# Fitting a minibinder to a bacterial cupin domain

How can a small helical protein grip a surface made largely of loops, where charged side chains and exposed backbone lie beside aromatic rings? That is the problem at this site on the target, a bacterial cupin domain-containing protein. Every structure and binding effect described here is computed, not measured.

Target sequence: MRVTRFYTTAQGGSAFDDVDIPVSIVSPDAWGNELRTSESFASPAVRVFEAPVGAFQDWHNAPRRQLCIMMQGIWEIGTTDGQKRRWEPGEPFLPDDVDGKGHTSEVIEGPVRMVFVPLPDDLDLEAWRAGGGKATDE

Starting binder, 77 residues: MKRVSNDDLFDRLARLSDDFPPDERKSFLKQLRRTIRFLAKESGSTDGYISEEVADDARRSMAIIWIQLAPAGATLQ

The two are predicted to dock like this:
Amino acid sequence: MRVTRFYTTAQGGSAFDDVDIPVSIVSPDAWGNELRTSESFASPAVRVFEAPVGAFQDWHNAPRRQLCIMMQGIWEIGTTDGQKRRWEPGEPFLPDDVDGKGHTSEVIEGPVRMVFVPLPDDLDLEAWRAGGGKATDE
Amino acid sequence: MKRVSNDDLFDRLARLSDDFPPDERKSFLKQLRRTIRFLAKESGSTDGYISEEVADDARRSMAIIWIQLAPAGATLQ
């Protein structure tokens, strides 16, 4: 599953790239469907987050590595390299800029609702970097 | 003019997480230390002190992070 991540650059800024969460465990069900899963990841504290119309968060870090899943609204993240990206309902993204300058966050269409799913601290996200490339696909 | 000790700022803001669950408190304290180190470096500070203006930047960043980690019903003062 391709997910956009934002991470801390070597210069202490932030940037976007893509990671692929492996959904490679194949299991048939009782009805002949071929189902696919990822490996299981522990998450200590799943949380629902809501932001009102007009909310803006100035430069800050991700509090921890977490998978964020959009449920409602449009959410925009800005990075120090001047790029901005938006997510709509059904789209995941992965805050990973746990140090450095961080990112900005803005409600583009509110209210925003999303689910936060913390990932294990020892998870190797570099193993998930997309085979089609890093944040430099252009 | 007025300068804030990095260690005093850390100790003061760390108390905001005293009632957090263990994993959230660990995350908050890691972020707090990283935030102070980054802002001190960005401002050119090498003596363990930052301006009140830079300390306010740390307080604002940590308030945003606090909202994401705080237990239900907690209120930031």
């Amino acid at each position: 599953m391709r997910v956009t991540r934002f991470y801390t650059t070597a210069q202490g800024g932030s940037a976007f790239d893509d990671v692929d969460i492996p959904v490679s465990i194949v299991s048939p069900d009782a009805w002949g469907n071929e189902l696919r899963t990822s490996e299981s990841f522990a998450s200590p504290a799943v949380r629902v987050f809501e932001a009102p119309v007009g909310a803006f968060q100035d430069w800050h870090n991700a509090p921890r590595r977490q998978l964020c899943i959009m449920m409602q609204g449009i959410w925009e993240i800005g990075t120090t390299d001047g790029q901005k990206r938006r997510w709509e309902p059904g789209e995941p993204f992965l805050p990973d800029d746990v140090d450095g300058k961080g990112h900005t966050s803005e409600v583009i269409e509110g209210p925003v609702r999303m689910v936060f799913v913390p990932l294990p601290d020892d998870l190797d996200l570099e193993a998930w970097r997309a085979g089609g490339g890093k944040a430099t696909d252009e | 003019m007025k300068r804030v000790s990095n260690d005093d700022l850390f100790d003061r803001l760390a108390r905001l997480s005293d009632d957090f669950p263990p994993d959230e408190r660990k995350s908050f304290l890691k972020q707090l230390r990283r935030t102070i180190r980054f802002l001190a470096k960005e401002s050119g500070s090498t003596d363990g002190y930052i301006s009140e203006e830079v300390a306010d930047d740390a307080r604002r960043s940590m308030a945003i992070i606090w909202i994401q980690l705080a237990p239900a019903g907690a209120t930031l003062q």

Each mutant is made from the current lead and compared with it. The first lead is the starting binder, which cannot be placed reliably on the target.

## 1. Q31M and A70V

Do Q31M and A70V make the binder stick better?

Prediction: No, they make binding worse. Binder position 31, in helix 2, loses its polar amide, while loop position 70 gains bulk. Neither design docks reliably, so contacts cannot explain the decline.

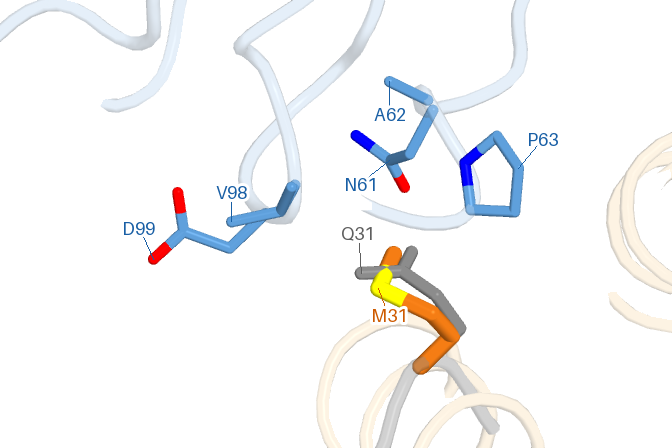
Q31M near target N61, A62, P63, V98 and D99, with the old side chain gray, the new one orange and target residues blue. Throughout, dashed lines are the polar contacts of just the one model drawn; some don't hold up in repeat predictions, and the text doesn't count them.

## 2. D23H and Q68E

Would I regret ordering D23H with Q68E?

Prediction: Probably; binding gets worse. The binder loses a negative charge in helix 2 and gains one in helix 3. With no dependable model of either complex, the cause remains open.

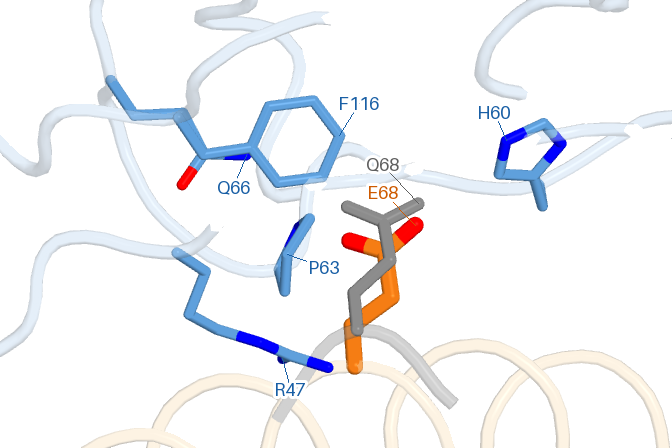
Q68E near target R47, H60, P63, Q66 and F116.

## 3. S61R

S61R would impair recognition of the target. True?

Prediction: Not true; recognition improves, and the binder now takes up a definite position. From helix 3, R61 hydrogen-bonds to the backbone of target W59 and K101 and rests against target W59 and H60. Arginine's reach and multiple hydrogen-bond donors probably offer what a short serine cannot, outweighing the nearby positive charge of target K101. This mutant becomes the current lead.

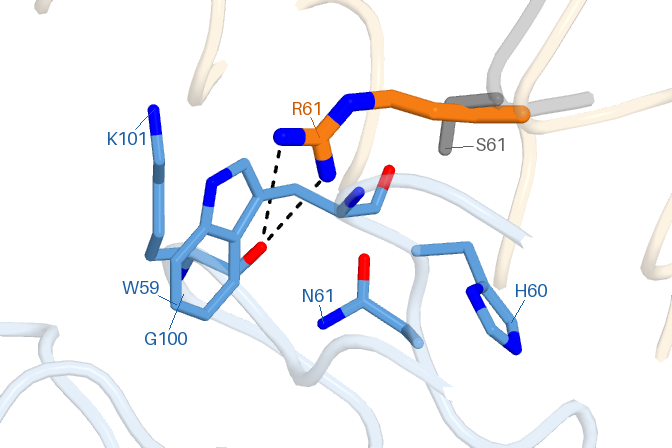
S61R near target W59, H60, N61, G100 and K101.

## 4. I64V

Does I64V raise binding?

Prediction: It doesn't; binding is about flat. In helix 3, binder I64 lies against target Q57 and H60. Valine, one carbon smaller, keeps only the H60 contact, suggesting that touching Q57 adds little. The current lead retains isoleucine.

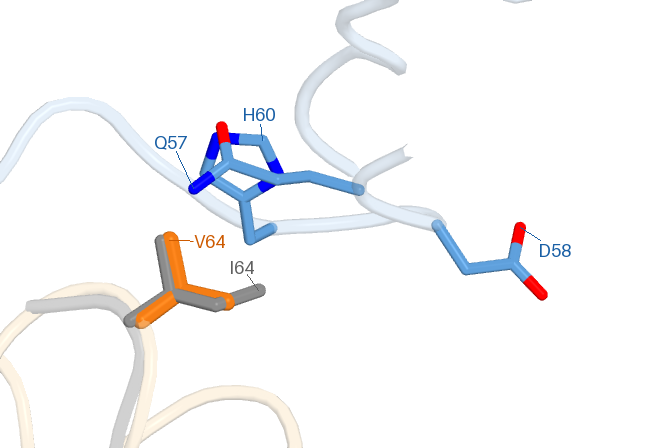
I64V near target Q57, D58 and H60.

## 5. F38D and I64V

Do F38D and I64V together tighten the binder's hold?

Prediction: No, binding becomes far worse. In the current lead, F38 of helix 2 covers target G100 and K101; the mutant has no reliable placement. Since I64V alone changes little, F38D is the likely cause, replacing a broad nonpolar ring with a small charged group that is costly to bury.

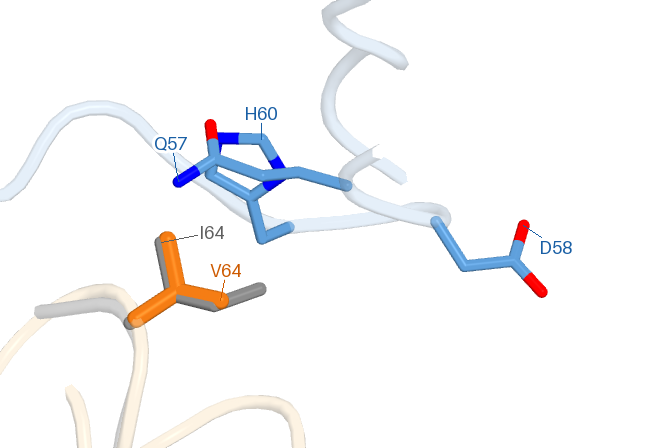
I64V, one of the two mutations, beside target Q57, D58 and H60.

## 6. E24K and F38D

Is E24K with F38D an order I'd regret?

Prediction: Probably; binding falls steeply, and the docking becomes uncertain. In the current lead, E24 of helix 2 touches target R64 and forms a salt bridge with it, so lysine could turn attraction into repulsion. The binder's F38 ring is also gone, leaving the cost of E24K itself unknown.

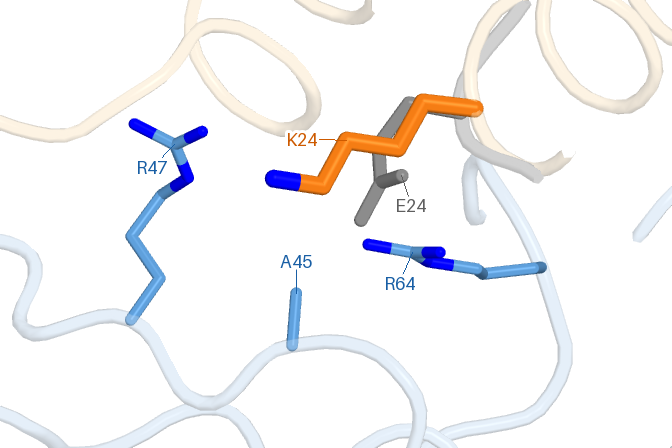
E24K, laid onto the earlier design's pose, near target A45, R47 and R64.

## 7. R61L and A70L

Is it true that R61L with A70L would impair recognition?

Prediction: True, and severely; no clear binding arrangement remains. Leucine cannot reproduce the hydrogen bonds from binder R61 to the backbone of target W59 and K101. Binder A70 bonds to target R47 through its own backbone, which a bulkier side chain might displace. Either mutation could be responsible.

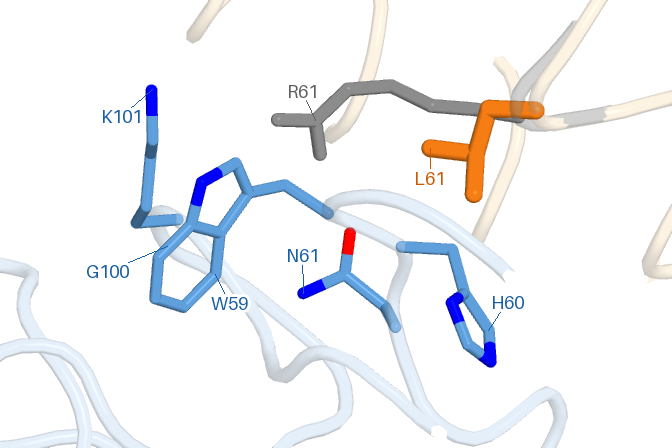
R61L, laid onto the earlier design's pose, near target W59, H60, N61, G100 and K101.

## 8. K30R and L69G

Do K30R and L69G raise binding?

Prediction: They do. In helix 2, binder K30 has a salt bridge to target D121, whereas R30 finds no lasting partner. At the end of helix 3, glycine gives up L69's packing against target P63 and R64, and the backbone hydrogen bond moves from target R47 to R64.

Elsewhere, binder R34 and E42 gain salt bridges to target D99 and K101 respectively, while binder E24 and Q31 lose some packing. The binder may be settling into a better fit, though neither mutation can be credited alone. Both carry forward.

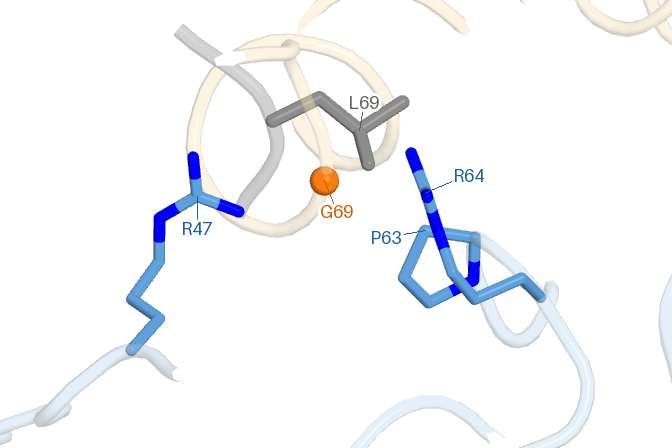
L69G near target R47, P63 and R64.

## 9. S27V and Q31S

Do S27V and Q31S help the binder stick?

Prediction: Yes, they improve binding. In helix 2, binder S27 only grazes target D121, whereas V27 nestles against target P63 and R64. Binder Q31 hydrogen-bonds to the backbone of target A62 and V98, whereas S31 just brushes target P63.

Binder R30 gains a salt bridge to target D121, and binder R34 trades its bridge to target D99 for packing against target V98. Added nonpolar contact and a smaller neighbor may seat the helix better, but their shares are unresolved. Both mutations join the current lead.

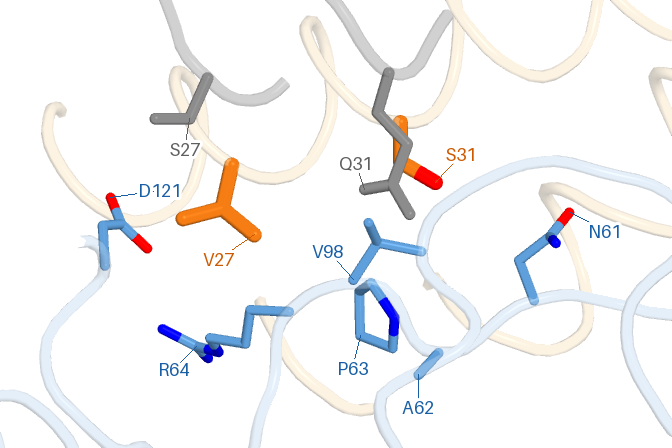
S27V and Q31S near target N61, A62, P63, R64, V98 and D121.

## 10. R61Y

Would I regret ordering R61Y, as far as binding goes?

Prediction: Probably; binding gets much worse, and the binder loses its defined position. Tyrosine might seem suited to target W59 and H60, but its rigid ring probably cannot lie along them while also reaching the backbone of target K101, as arginine does.

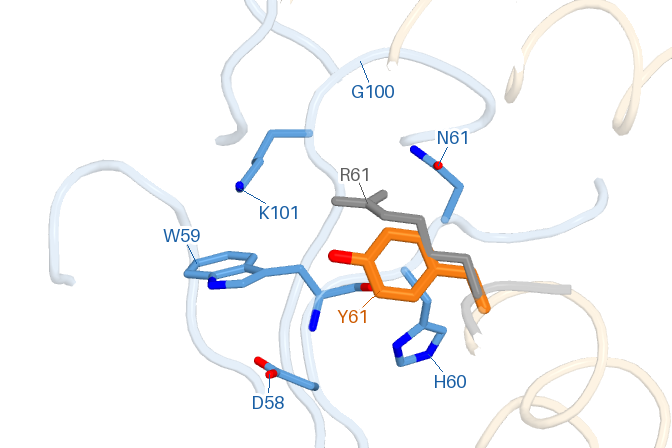
R61Y, laid onto the earlier design's pose, near target W59, H60, N61 and K101.

## 11. E42K and I64L

E42K with I64L would impair recognition. True?

Prediction: True, recognition suffers greatly, with no trustworthy docking. In helix 2, E42K replaces the salt-bridge partner of target K101 with a like charge. I64L shifts the branch point of the side chain facing target Q57 and H60. Repulsion is a plausible cause, but shape may also matter.

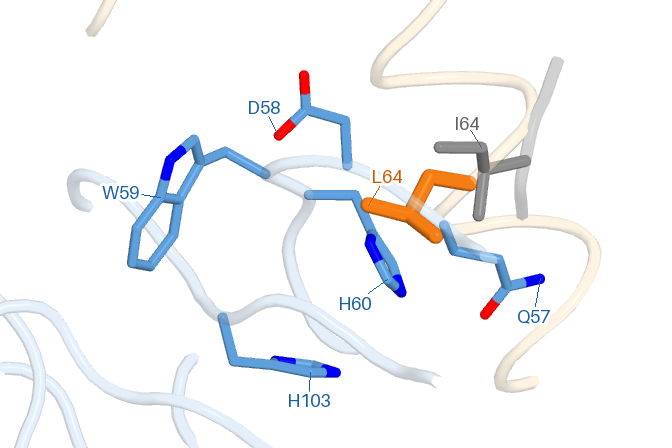
I64L, laid onto the earlier design's pose, near target Q57, D58, W59, H60 and H103.

## 12. I64H and I65F

Do I64H and I65F increase binding?

Prediction: They don't; they lower it sharply. In helix 3 of the current lead, I64 meets target Q57 and H60, and I65 meets target P63. Two rings may fit poorly where compact aliphatic groups sit, although the mutant's placement is too uncertain to show this.

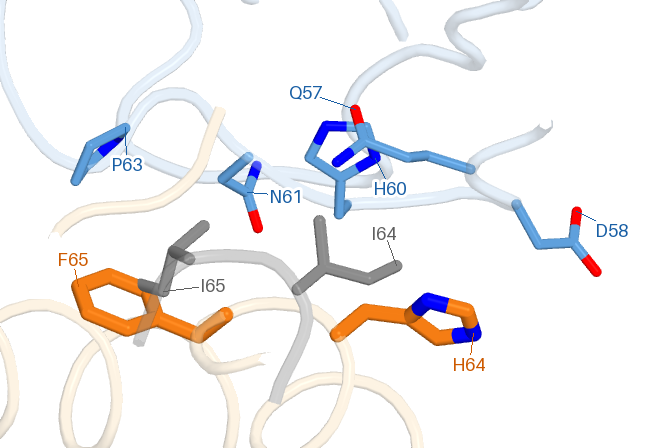
I64H and I65F near target Q57, D58, H60, N61 and P63.

## 13. V27D and F38E

Does the binder hold on better with V27D and F38E?

Prediction: No, it binds far worse and has no settled position. Binder V27 ordinarily covers target P63 and R64, and binder F38 covers target G100 and K101. Each patch includes a positive residue, yet the paired acids do not help, probably because nonpolar packing matters more here.

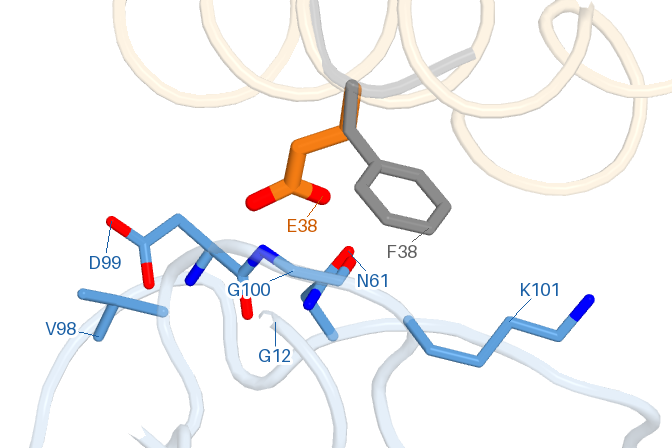
F38E, laid onto the earlier design's pose, near target V98, D99, G100 and K101.

## 14. R34M and I64Y

Would ordering R34M with I64Y be cause for regret?

Prediction: Probably; binding drops a long way, and the complex is poorly defined. In helix 2, binder R34 lies along target V98 and D99, so methionine removes a positive charge beside an acid. Tyrosine at binder position 64 may crowd target Q57 and H60. The two effects cannot be separated.

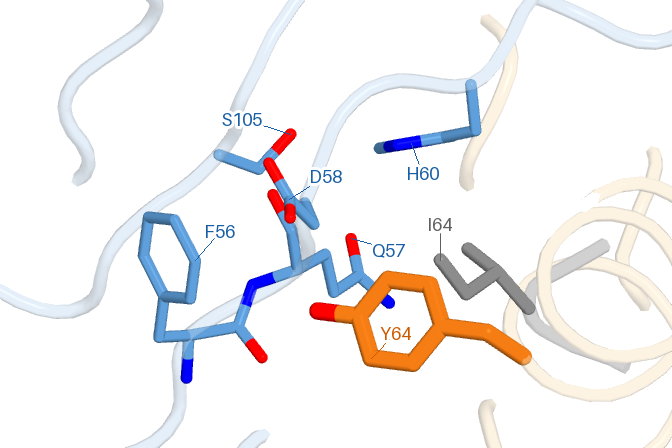
I64Y, laid onto the earlier design's pose, near target F56, Q57, D58, H60 and S105.

## 15. R61K and I67L

Is it true that R61K with I67L would weaken recognition?

Prediction: True, recognition weakens. Binder K61 hydrogen-bonds to the backbone of target W59, but lacks arginine's packing against target W59 and H60 and its bond to target K101. Also in helix 3, I67 skims target R47 and F49, and leucine skims only R47. Charge alone seems not to replace arginine, though I67L may contribute.

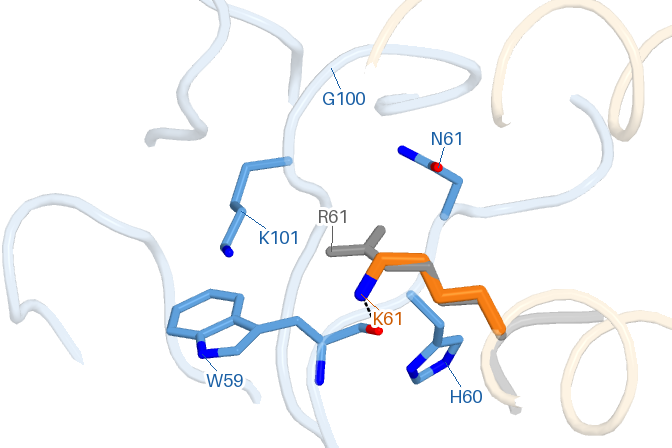
R61K near target W59, H60, N61, G100 and K101.

## 16. P22S and S31N

Do P22S and S31N raise binding?

Prediction: They don't; they lower it greatly. Binder position 22, in helix 2, has no persistent target contact with either residue. Binder N31 gains a hydrogen bond to the backbone of target P63, and binder R61 and Q68 add bonds too. However, binder V27 and Q68 lose their packing against target P63, as does binder R34 against target V98. Lost packing may outweigh the new bonds, or proline may help shape the helix.

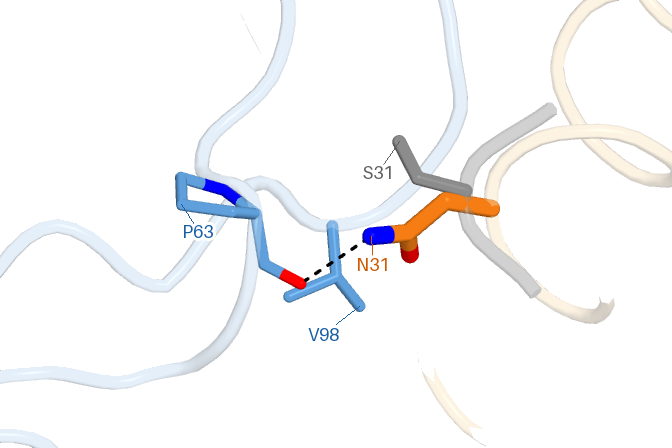
S31N near target P63 and V98.

## Which design ranks highest?

Mutant 9, carrying S27V, K30R, Q31S, S61R and L69G, is predicted to bind far better than the start, with a confidently modelled interface.

Final sequence: MKRVSNDDLFDRLARLSDDFPPDERKVFLRSLRRTIRFLAKESGSTDGYISEEVADDARRRMAIIWIQGAPAGATLQ

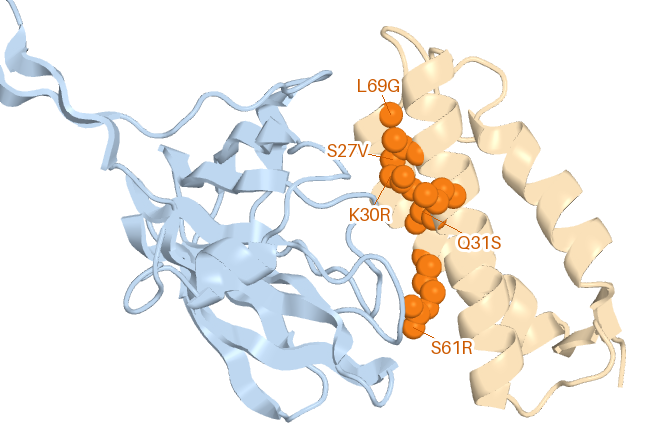
The whole final complex, with the target pale blue, the binder pale orange and side chains that differ from the start as orange spheres.

## What does this target want from a binder?

The predictions most clearly favor arginine at binder position 61, where it combines packing against target W59 and H60 with hydrogen bonding to the target's backbone. Along helix 3, they favor compact aliphatic side chains: isoleucine or valine at 64 and isoleucine at 65. Binder Q68 contacts target P63, Q66 and F116, while the backbone of binder residues 68 to 70, with glycine at 69, bonds to target R47.

On helix 2, they favor nonpolar V27 and F38 with a small serine at 31. Binder R34 lies along target V98 and D99, and binder E24, R30 and E42 pair with target R64, D121 and K101 respectively.

The predictions disfavor replacing binder R61, putting acids at binder positions 27 or 38, reversing the charge at 24 or 42, and placing rings at 64 or 65. Most of these lessons come from paired mutations, so they are less certain for any single position.